# Mutations in a minibinder designed against TusB

The target was the sulfurtransferase complex subunit TusB from Gammaproteobacteria.

Target sequence: MMILHLINQSPFQNDNLNTCLRFIESPDSLLLIENGVYGALQKNPCCDLLQSLSKTTQIYALQPDVLARGIHEKLLPYVKQISYTDFVALSVSHHAVQSWL

Starting binder sequence: QEEEEEEEIAEVKEFFEEVLEIMKRLKKEGNQSRLRTVFYIFLRYFLYVFDKNGGGEFPEEIFELFTEFAAEIEALLQ

Folding the sequences together gives this model.
């Protein structure tokens, strides 16, 4: 079962990303949106777990949200920035969408 | 600037058309959860376009596209 995990809150504000990273499995995908894009920063509370996960799981960040926050040049190199068109494609290609609120 | 506006209008129209087609398919399949997810993405996209244009001075064509698509999308969400 392929799950698209959505994180919309900053790992600097709560543990939602950390909790998600403990449950996420291949072939699931992680998509960071809204304030969740701060989880893609080179220095963030979850960077070690993200680095481990990046070897087996696709990690995405919604580029409009990254650009709005001025951090597009400070992201982890393995995080792929995606468009709204890609967001729609991911949401329909996965068997389920799990929001971590 | 005029060329950039025409490109934006075309991109918005293409995105709205793609979303509507996907939502019609999801409605036919009875996938209400995913239908609402795609609708959420549509709303986020609209707000992004609105913010990019300074929050108050939409190109008239984008507003018209939104109005046309909103009516069709509302019917799908009932």
């Amino acid at each position: 079962m392929m799950i698209l995990h959505l994180i919309n809150q900053s790992p600097f504000q709560n543990d939602n990303l950390n909790t998600c990273l403990r449950f996420i499995e291949s072939p699931d995908s992680l998509l960071l949106i809204e304030n969740g894009v701060y989880g893609a920063l080179q220095k963030n509370p979850c960077c070690d777990l993200l680095q481990s996960l990046s070897k087996t799981t696709q990690i995405y960040a919604l580029q409009p949200d990254v650009l709005a926050r001025g951090i597009h040049e400070k992201l982890l190199p393995y995080v792929k920035q995606i468009s709204y068109t890609d967001f729609v494609a991911l949401s329909v290609s996965h068997h389920a969408v799990q929001s971590w609120l | 600037q005029e060329e950039e506006e025409e490109e934006e209008i075309a991109e918005v129209k293409e995105f709205f058309e793609e979303v509507l087609e996907i939502m019609k398919r999801l409605k036919k399949e009875g996938n209400q959860s995913r239908l609402r997810t795609v609708f959420y993405i549509f709303l986020r996209y609209f707000l992004y376009v609105f913010d990019k244009n300074g929050g108050g001075e939409f190109p008239e064509e984008i507003f018209e596209l939104f109005t046309e698509f909103a009516a069709e999308i509302e019917a799908l969400l009932q």

All structures and binding effects described here were predicted computationally rather than measured.

## Round 1: I22L + T37H + R44Y

Binder I22, in helix 1, grazed target V88 and V92. In helix 2, T37 grazed target S91, while R44 formed salt bridges with target E34 and D65 and hydrogen-bonded to Y84. With these mutations, predicted binding fell sharply. No reliable complex emerged to explain why, though tyrosine may have fitted poorly beside the acidic pair. The starting sequence remained the working design.

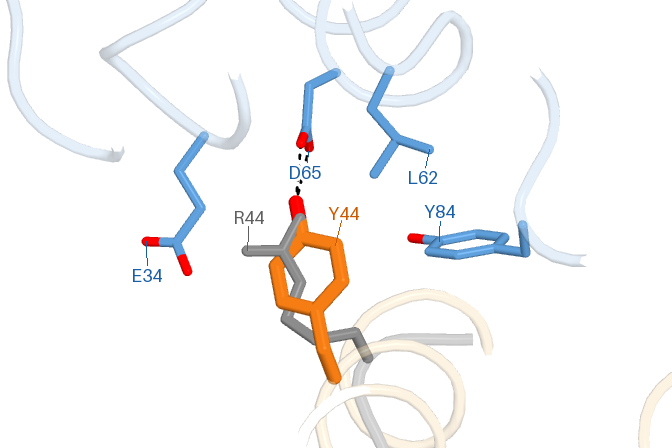
R44Y near target E34, D65 and Y84, with the old side chain gray, the new one orange and target residues blue. In every panel, a dashed line is a polar contact in that particular model; the text counts only contacts that most of the models share.

## Round 2: V19I + I22K + R44A

Binder V19, in helix 1, lightly touched target V88 and was mutated along with I22 and R44. Against the working design, the variant's predicted binding was far inferior. Its placement was uncertain, but the lysine may have brought charge too close to the target's valines.

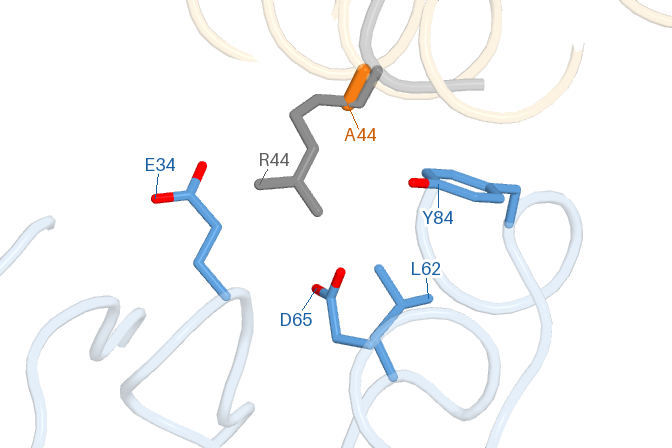
R44A near target E34, D65 and Y84.

## Round 3: V19M

Binder V19, at the edge of target V88, was now changed alone. Once methionine was introduced, the modelled interaction weakened greatly. M19 packed against V88 and binder T37 gained contact with target V97, but binder F15, R34 and I41 lost packing with target T85, V97 and Y84, respectively. The longer side chain probably unsettled the surrounding fit.

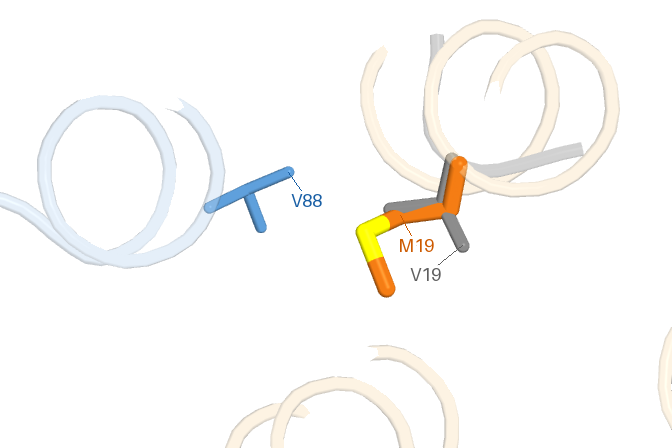
V19M beside target V88.

## Round 4: V38D + R44Y + Y45F

In binder helix 2, V38 brushed target V88, S91 and V92, R44 paired with the acidic residues, and Y45 rested against target Y84. Introducing these mutations greatly lowered predicted affinity. The binder could not be placed reliably; aspartate facing a largely nonpolar surface was one plausible cause.

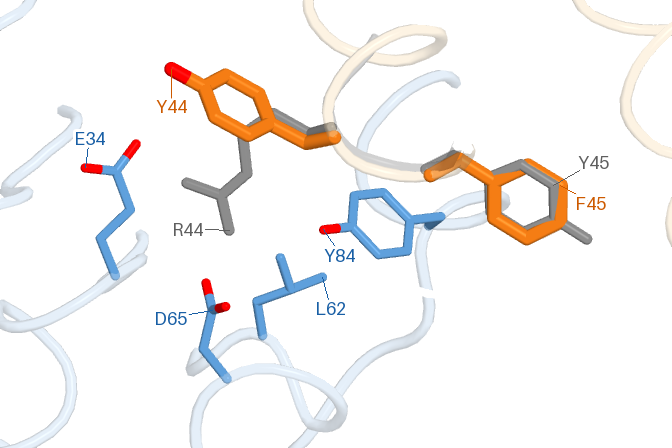
R44Y + Y45F, overlaid on the earlier pose, near target E34, D65 and Y84.

## Round 5: R34K + T37Y + Y45D

Binder R34, in helix 2, hydrogen-bonded to the backbone of target S91, H94 and H95 and lay against V97. Binder T37 bordered target S91, and Y45 met Y84. Here, predicted binding went down steeply, leaving no dependable structure. Added bulk at position 37 or lost ring packing at 45 could have been responsible.

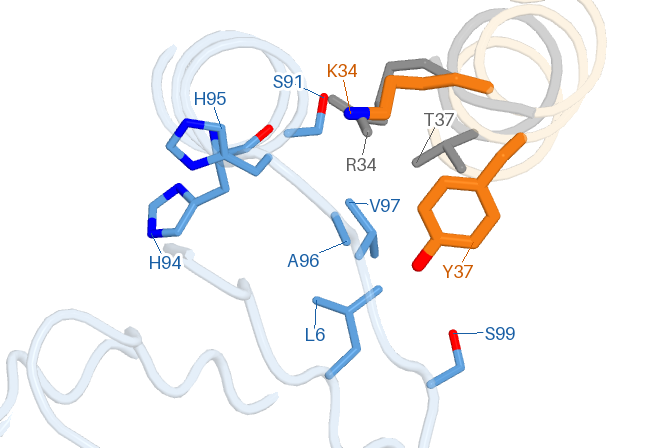
R34K + T37Y, overlaid on the earlier pose, near target S91, H94, H95 and V97.

## Round 6: Y48R

Binder Y48, in helix 2, lay against target P64 and Y84. Compared with the working design, the variant was predicted to bind far less well. Its orientation was unresolved, but a long, charged side chain probably suited these ring surfaces poorly.

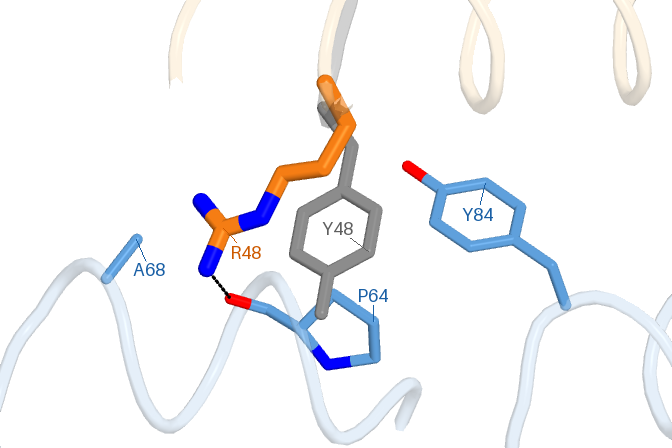
Y48R near target P64, A68 and Y84.

## Round 7: E18L + I22M + Y48A

In binder helix 1, E18 skimmed target T85 and I22 skimmed V88 and V92, while Y48 covered target P64 and Y84. With the mutations in place, the modelled interaction weakened. L18 packed against T85, M22 stayed peripheral, and A48 kept Y84 but lost P64. Binder R34 gained packing with target S91 and A96. These mixed changes pointed to no clear cause.

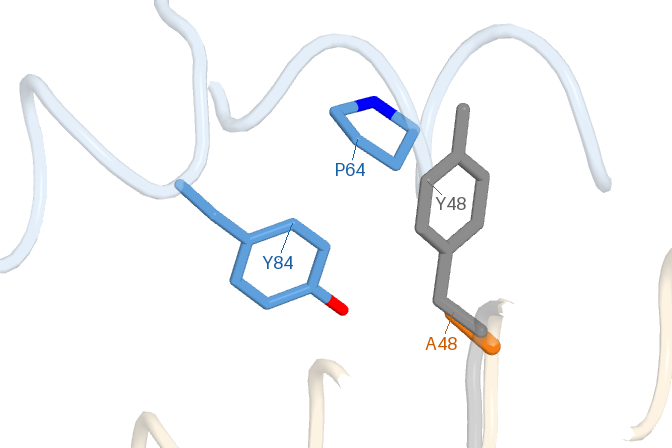
Y48A beside target P64 and Y84.

## Round 8: F15E + V19F + Y45H

Binder F15, in helix 1, nestled against target Y84, T85 and V88, with V19 bordering V88 and Y45 contacting Y84. Introducing the mutations cut predicted affinity severely, and no trustworthy complex resulted. Charge in place of the phenyl ring, or crowding at position 19, may have disrupted this hydrophobic cluster.

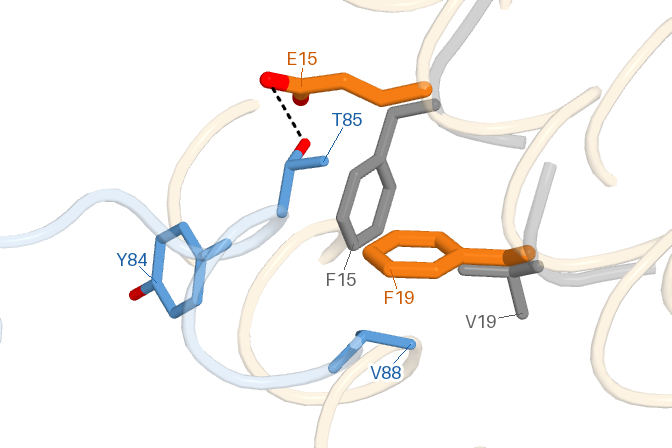
F15E + V19F near target Y84, T85 and V88.

## Round 9: R34K + R44S + Y48S

Binder R34 engaged the backbone around target H94, R44 bridged to target E34 and D65, and Y48 met target P64 and Y84. Predicted binding stayed about level, and the variant was not retained. K34 hydrogen-bonded to the backbone of target V92 and H94. S44 lost the salt bridges but still packed and hydrogen-bonded with Y84, S48 kept only Y84, and binder V38 settled against target V88. The salt bridges thus appeared dispensable in this combination.

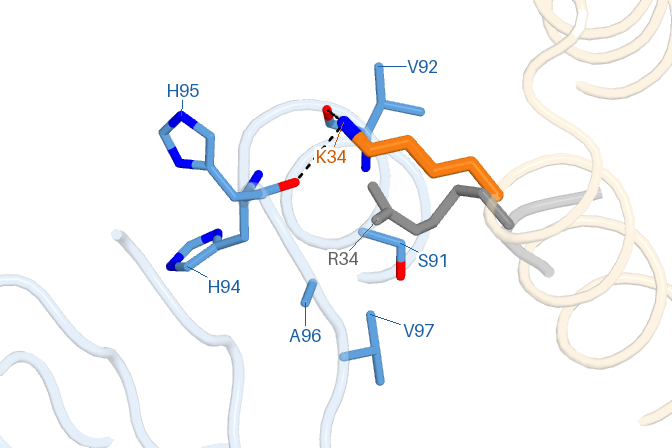
R34K near target S91, V92, H94 and H95.

## Round 10: E72K

Binder E72, in helix 3, had no persistent contact with the target. Set against the working design, the variant showed superior predicted binding and replaced it. K72 also lacked steady contact, leaving the gain unexplained, although the charge reversal might have altered longer-range electrostatics.

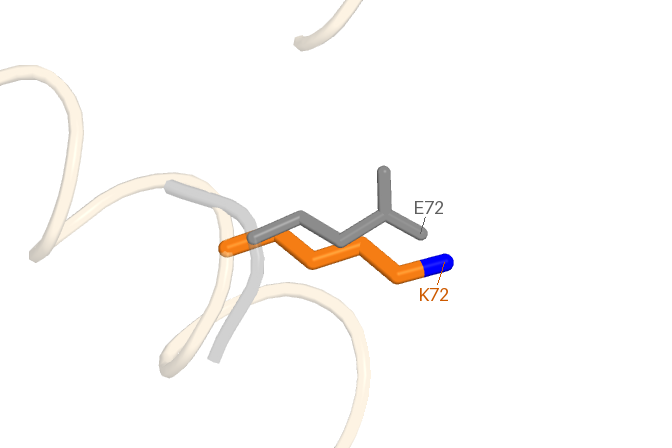
E72K, with no target residue close enough to be drawn.

## Round 11: R34Y + R44P + Y48N

Binder R34 bonded to the target backbone at S91, H94 and H95, R44 paired with target E34 and D65, and Y48 contacted target P64 and Y84. Once these were mutated, the modelled interaction weakened drastically. No credible arrangement was found; proline may have distorted helix 2, and tyrosine may have been a poor substitute for a flexible hydrogen-bond donor.

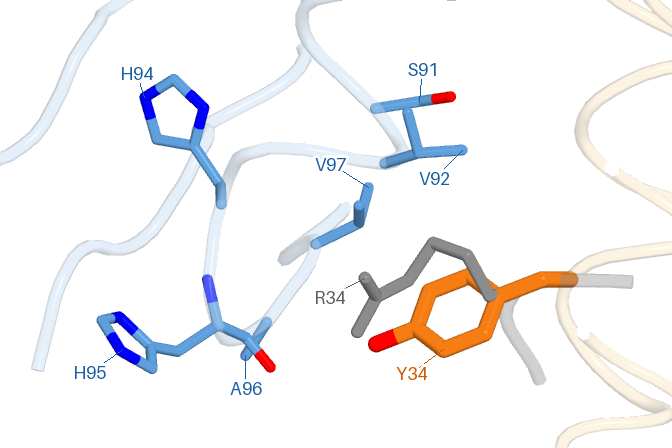
R34Y, overlaid on the earlier pose, near target S91, H94, H95 and V97.

## Round 12: R34K + R44S + A70G

Binder R34 and R44 still held their backbone hydrogen bonds and salt bridges, respectively, while A70, in helix 3, made no lasting target contact. Introducing the mutations raised predicted affinity, and all were carried forward with E72K. K34 hydrogen-bonded to the backbone of target V92 and H94, S44 packed and hydrogen-bonded with target Y84, and G70 stayed off the interface. Shorter side chains may have seated helix 2 better, but no mutation could be credited individually.

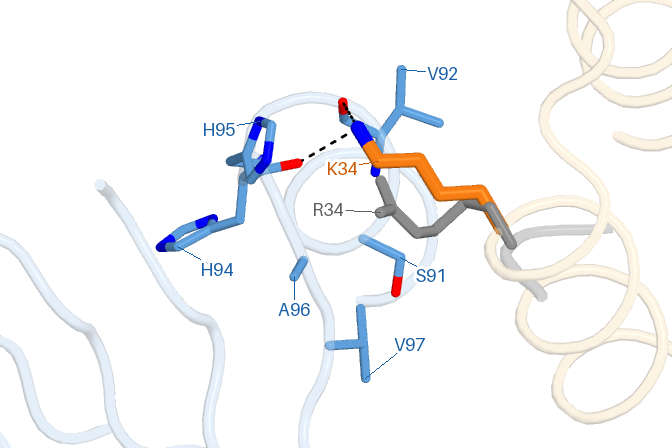
R34K near target V92, H94 and H95.

## Round 13: K28A

Binder K28, in helix 1, had no stable target contact. With alanine there, predicted binding was essentially unchanged, and the mutation was not kept. A28 was equally uninvolved, consistent with a position outside the interface.

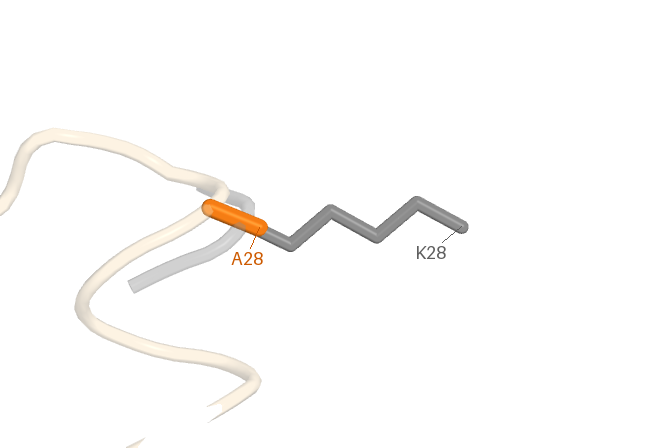
K28A, with no target residue near enough to be shown.

## Round 14: R25Q + V38H + Y45H

Binder R25, in helix 1, just reached target V92, V38 brushed V88, and Y45 leaned on Y84. The variant's predicted binding was far inferior to the working design's. Without a reliable structure the cause was uncertain, but the polar histidines may have matched these hydrophobic partners poorly.

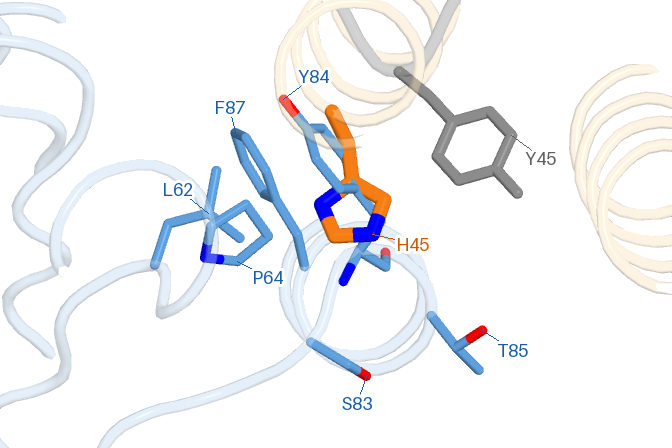
Y45H, overlaid on the earlier pose, near target P64, Y84 and F87.

## Round 15: E18L

Binder E18 made only glancing contact with target T85. After leucine was introduced, the modelled interaction persisted largely unaltered, and the working design stood. L18 remained marginal, although binder I22 gained packing with target V92. Position 18 seemed too peripheral to reward added hydrophobicity.

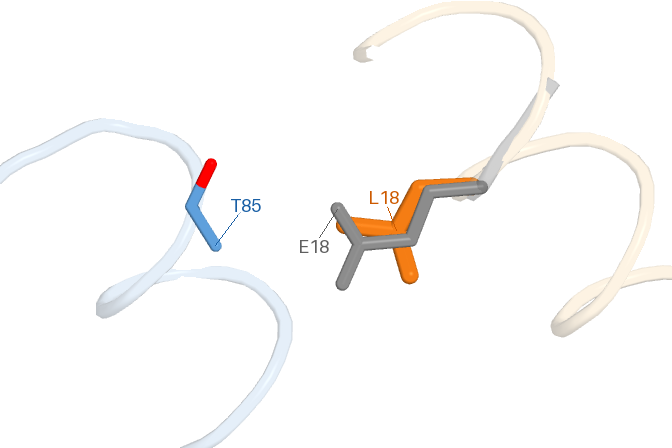
E18L beside target T85.

## Round 16: Y40A + Y48S + F50Y

In binder helix 2, Y40 lay against target I33 and hydrogen-bonded to E34, Y48 met target P64 and Y84, and F50 had no consistent target partner. Introducing the mutations kept predicted affinity about the same, and they were not adopted. A40 lost its contacts, S48 retained only Y84, and Y50 stayed uninvolved, while binder V38 gained packing with target V88. Neither original tyrosine appeared essential here.

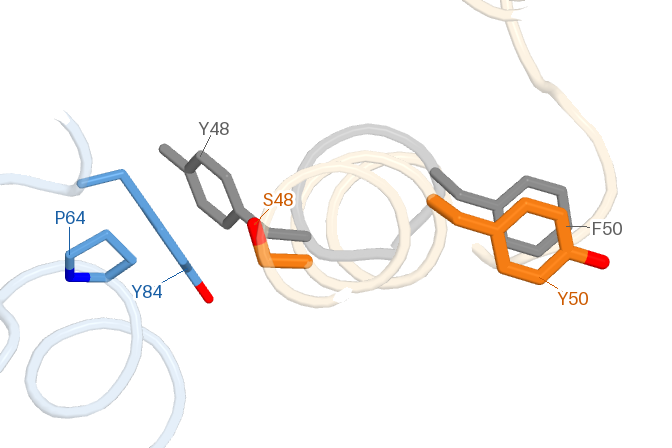
Y48S + F50Y, with target P64 and Y84 drawn.

## Final design and target preferences

The best design, from round 12, carried R34K + R44S + A70G + E72K. It had a confidently modelled interface and was predicted to bind far better than the starting design.

Final binder sequence: QEEEEEEEIAEVKEFFEEVLEIMKRLKKEGNQSKLRTVFYIFLSYFLYVFDKNGGGEFPEEIFELFTEFGAKIEALLQ

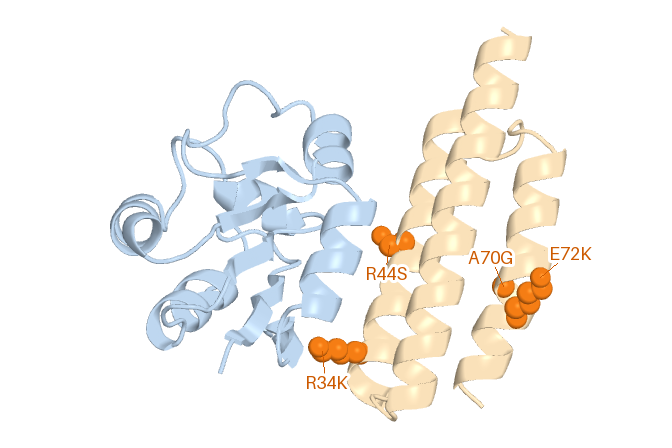
The final complex, with the target pale blue, the binder pale orange and side chains differing from the start as orange spheres.

The predictions favored hydrophobic coverage of the target helix bearing Y84, F87 and V88, supplied by binder F15, I41 and Y45. Every variant altering F15 or Y45 fared much worse, though each carried other mutations, and I41 was never varied. They also favored lysine at binder position 34, donating hydrogen bonds to the backbone of target V92 and H94, together with a small, polar serine at 44 against target Y84. Salt bridges to target E34 and D65 were not required. Binder T37, Y40 and Y48 extended the interface to target V97, I33 and P64, respectively, although the tyrosines could be replaced together by alanine and serine. Away from the interface, lysine was preferred to glutamate at binder position 72.

The clearest changes to avoid were methionine at binder position 19 and arginine at 48. Combined mutations also cautioned, less directly, against bulky rings at 37, polar or charged residues at 15, 38 and 45, and tyrosine, alanine or proline at 44.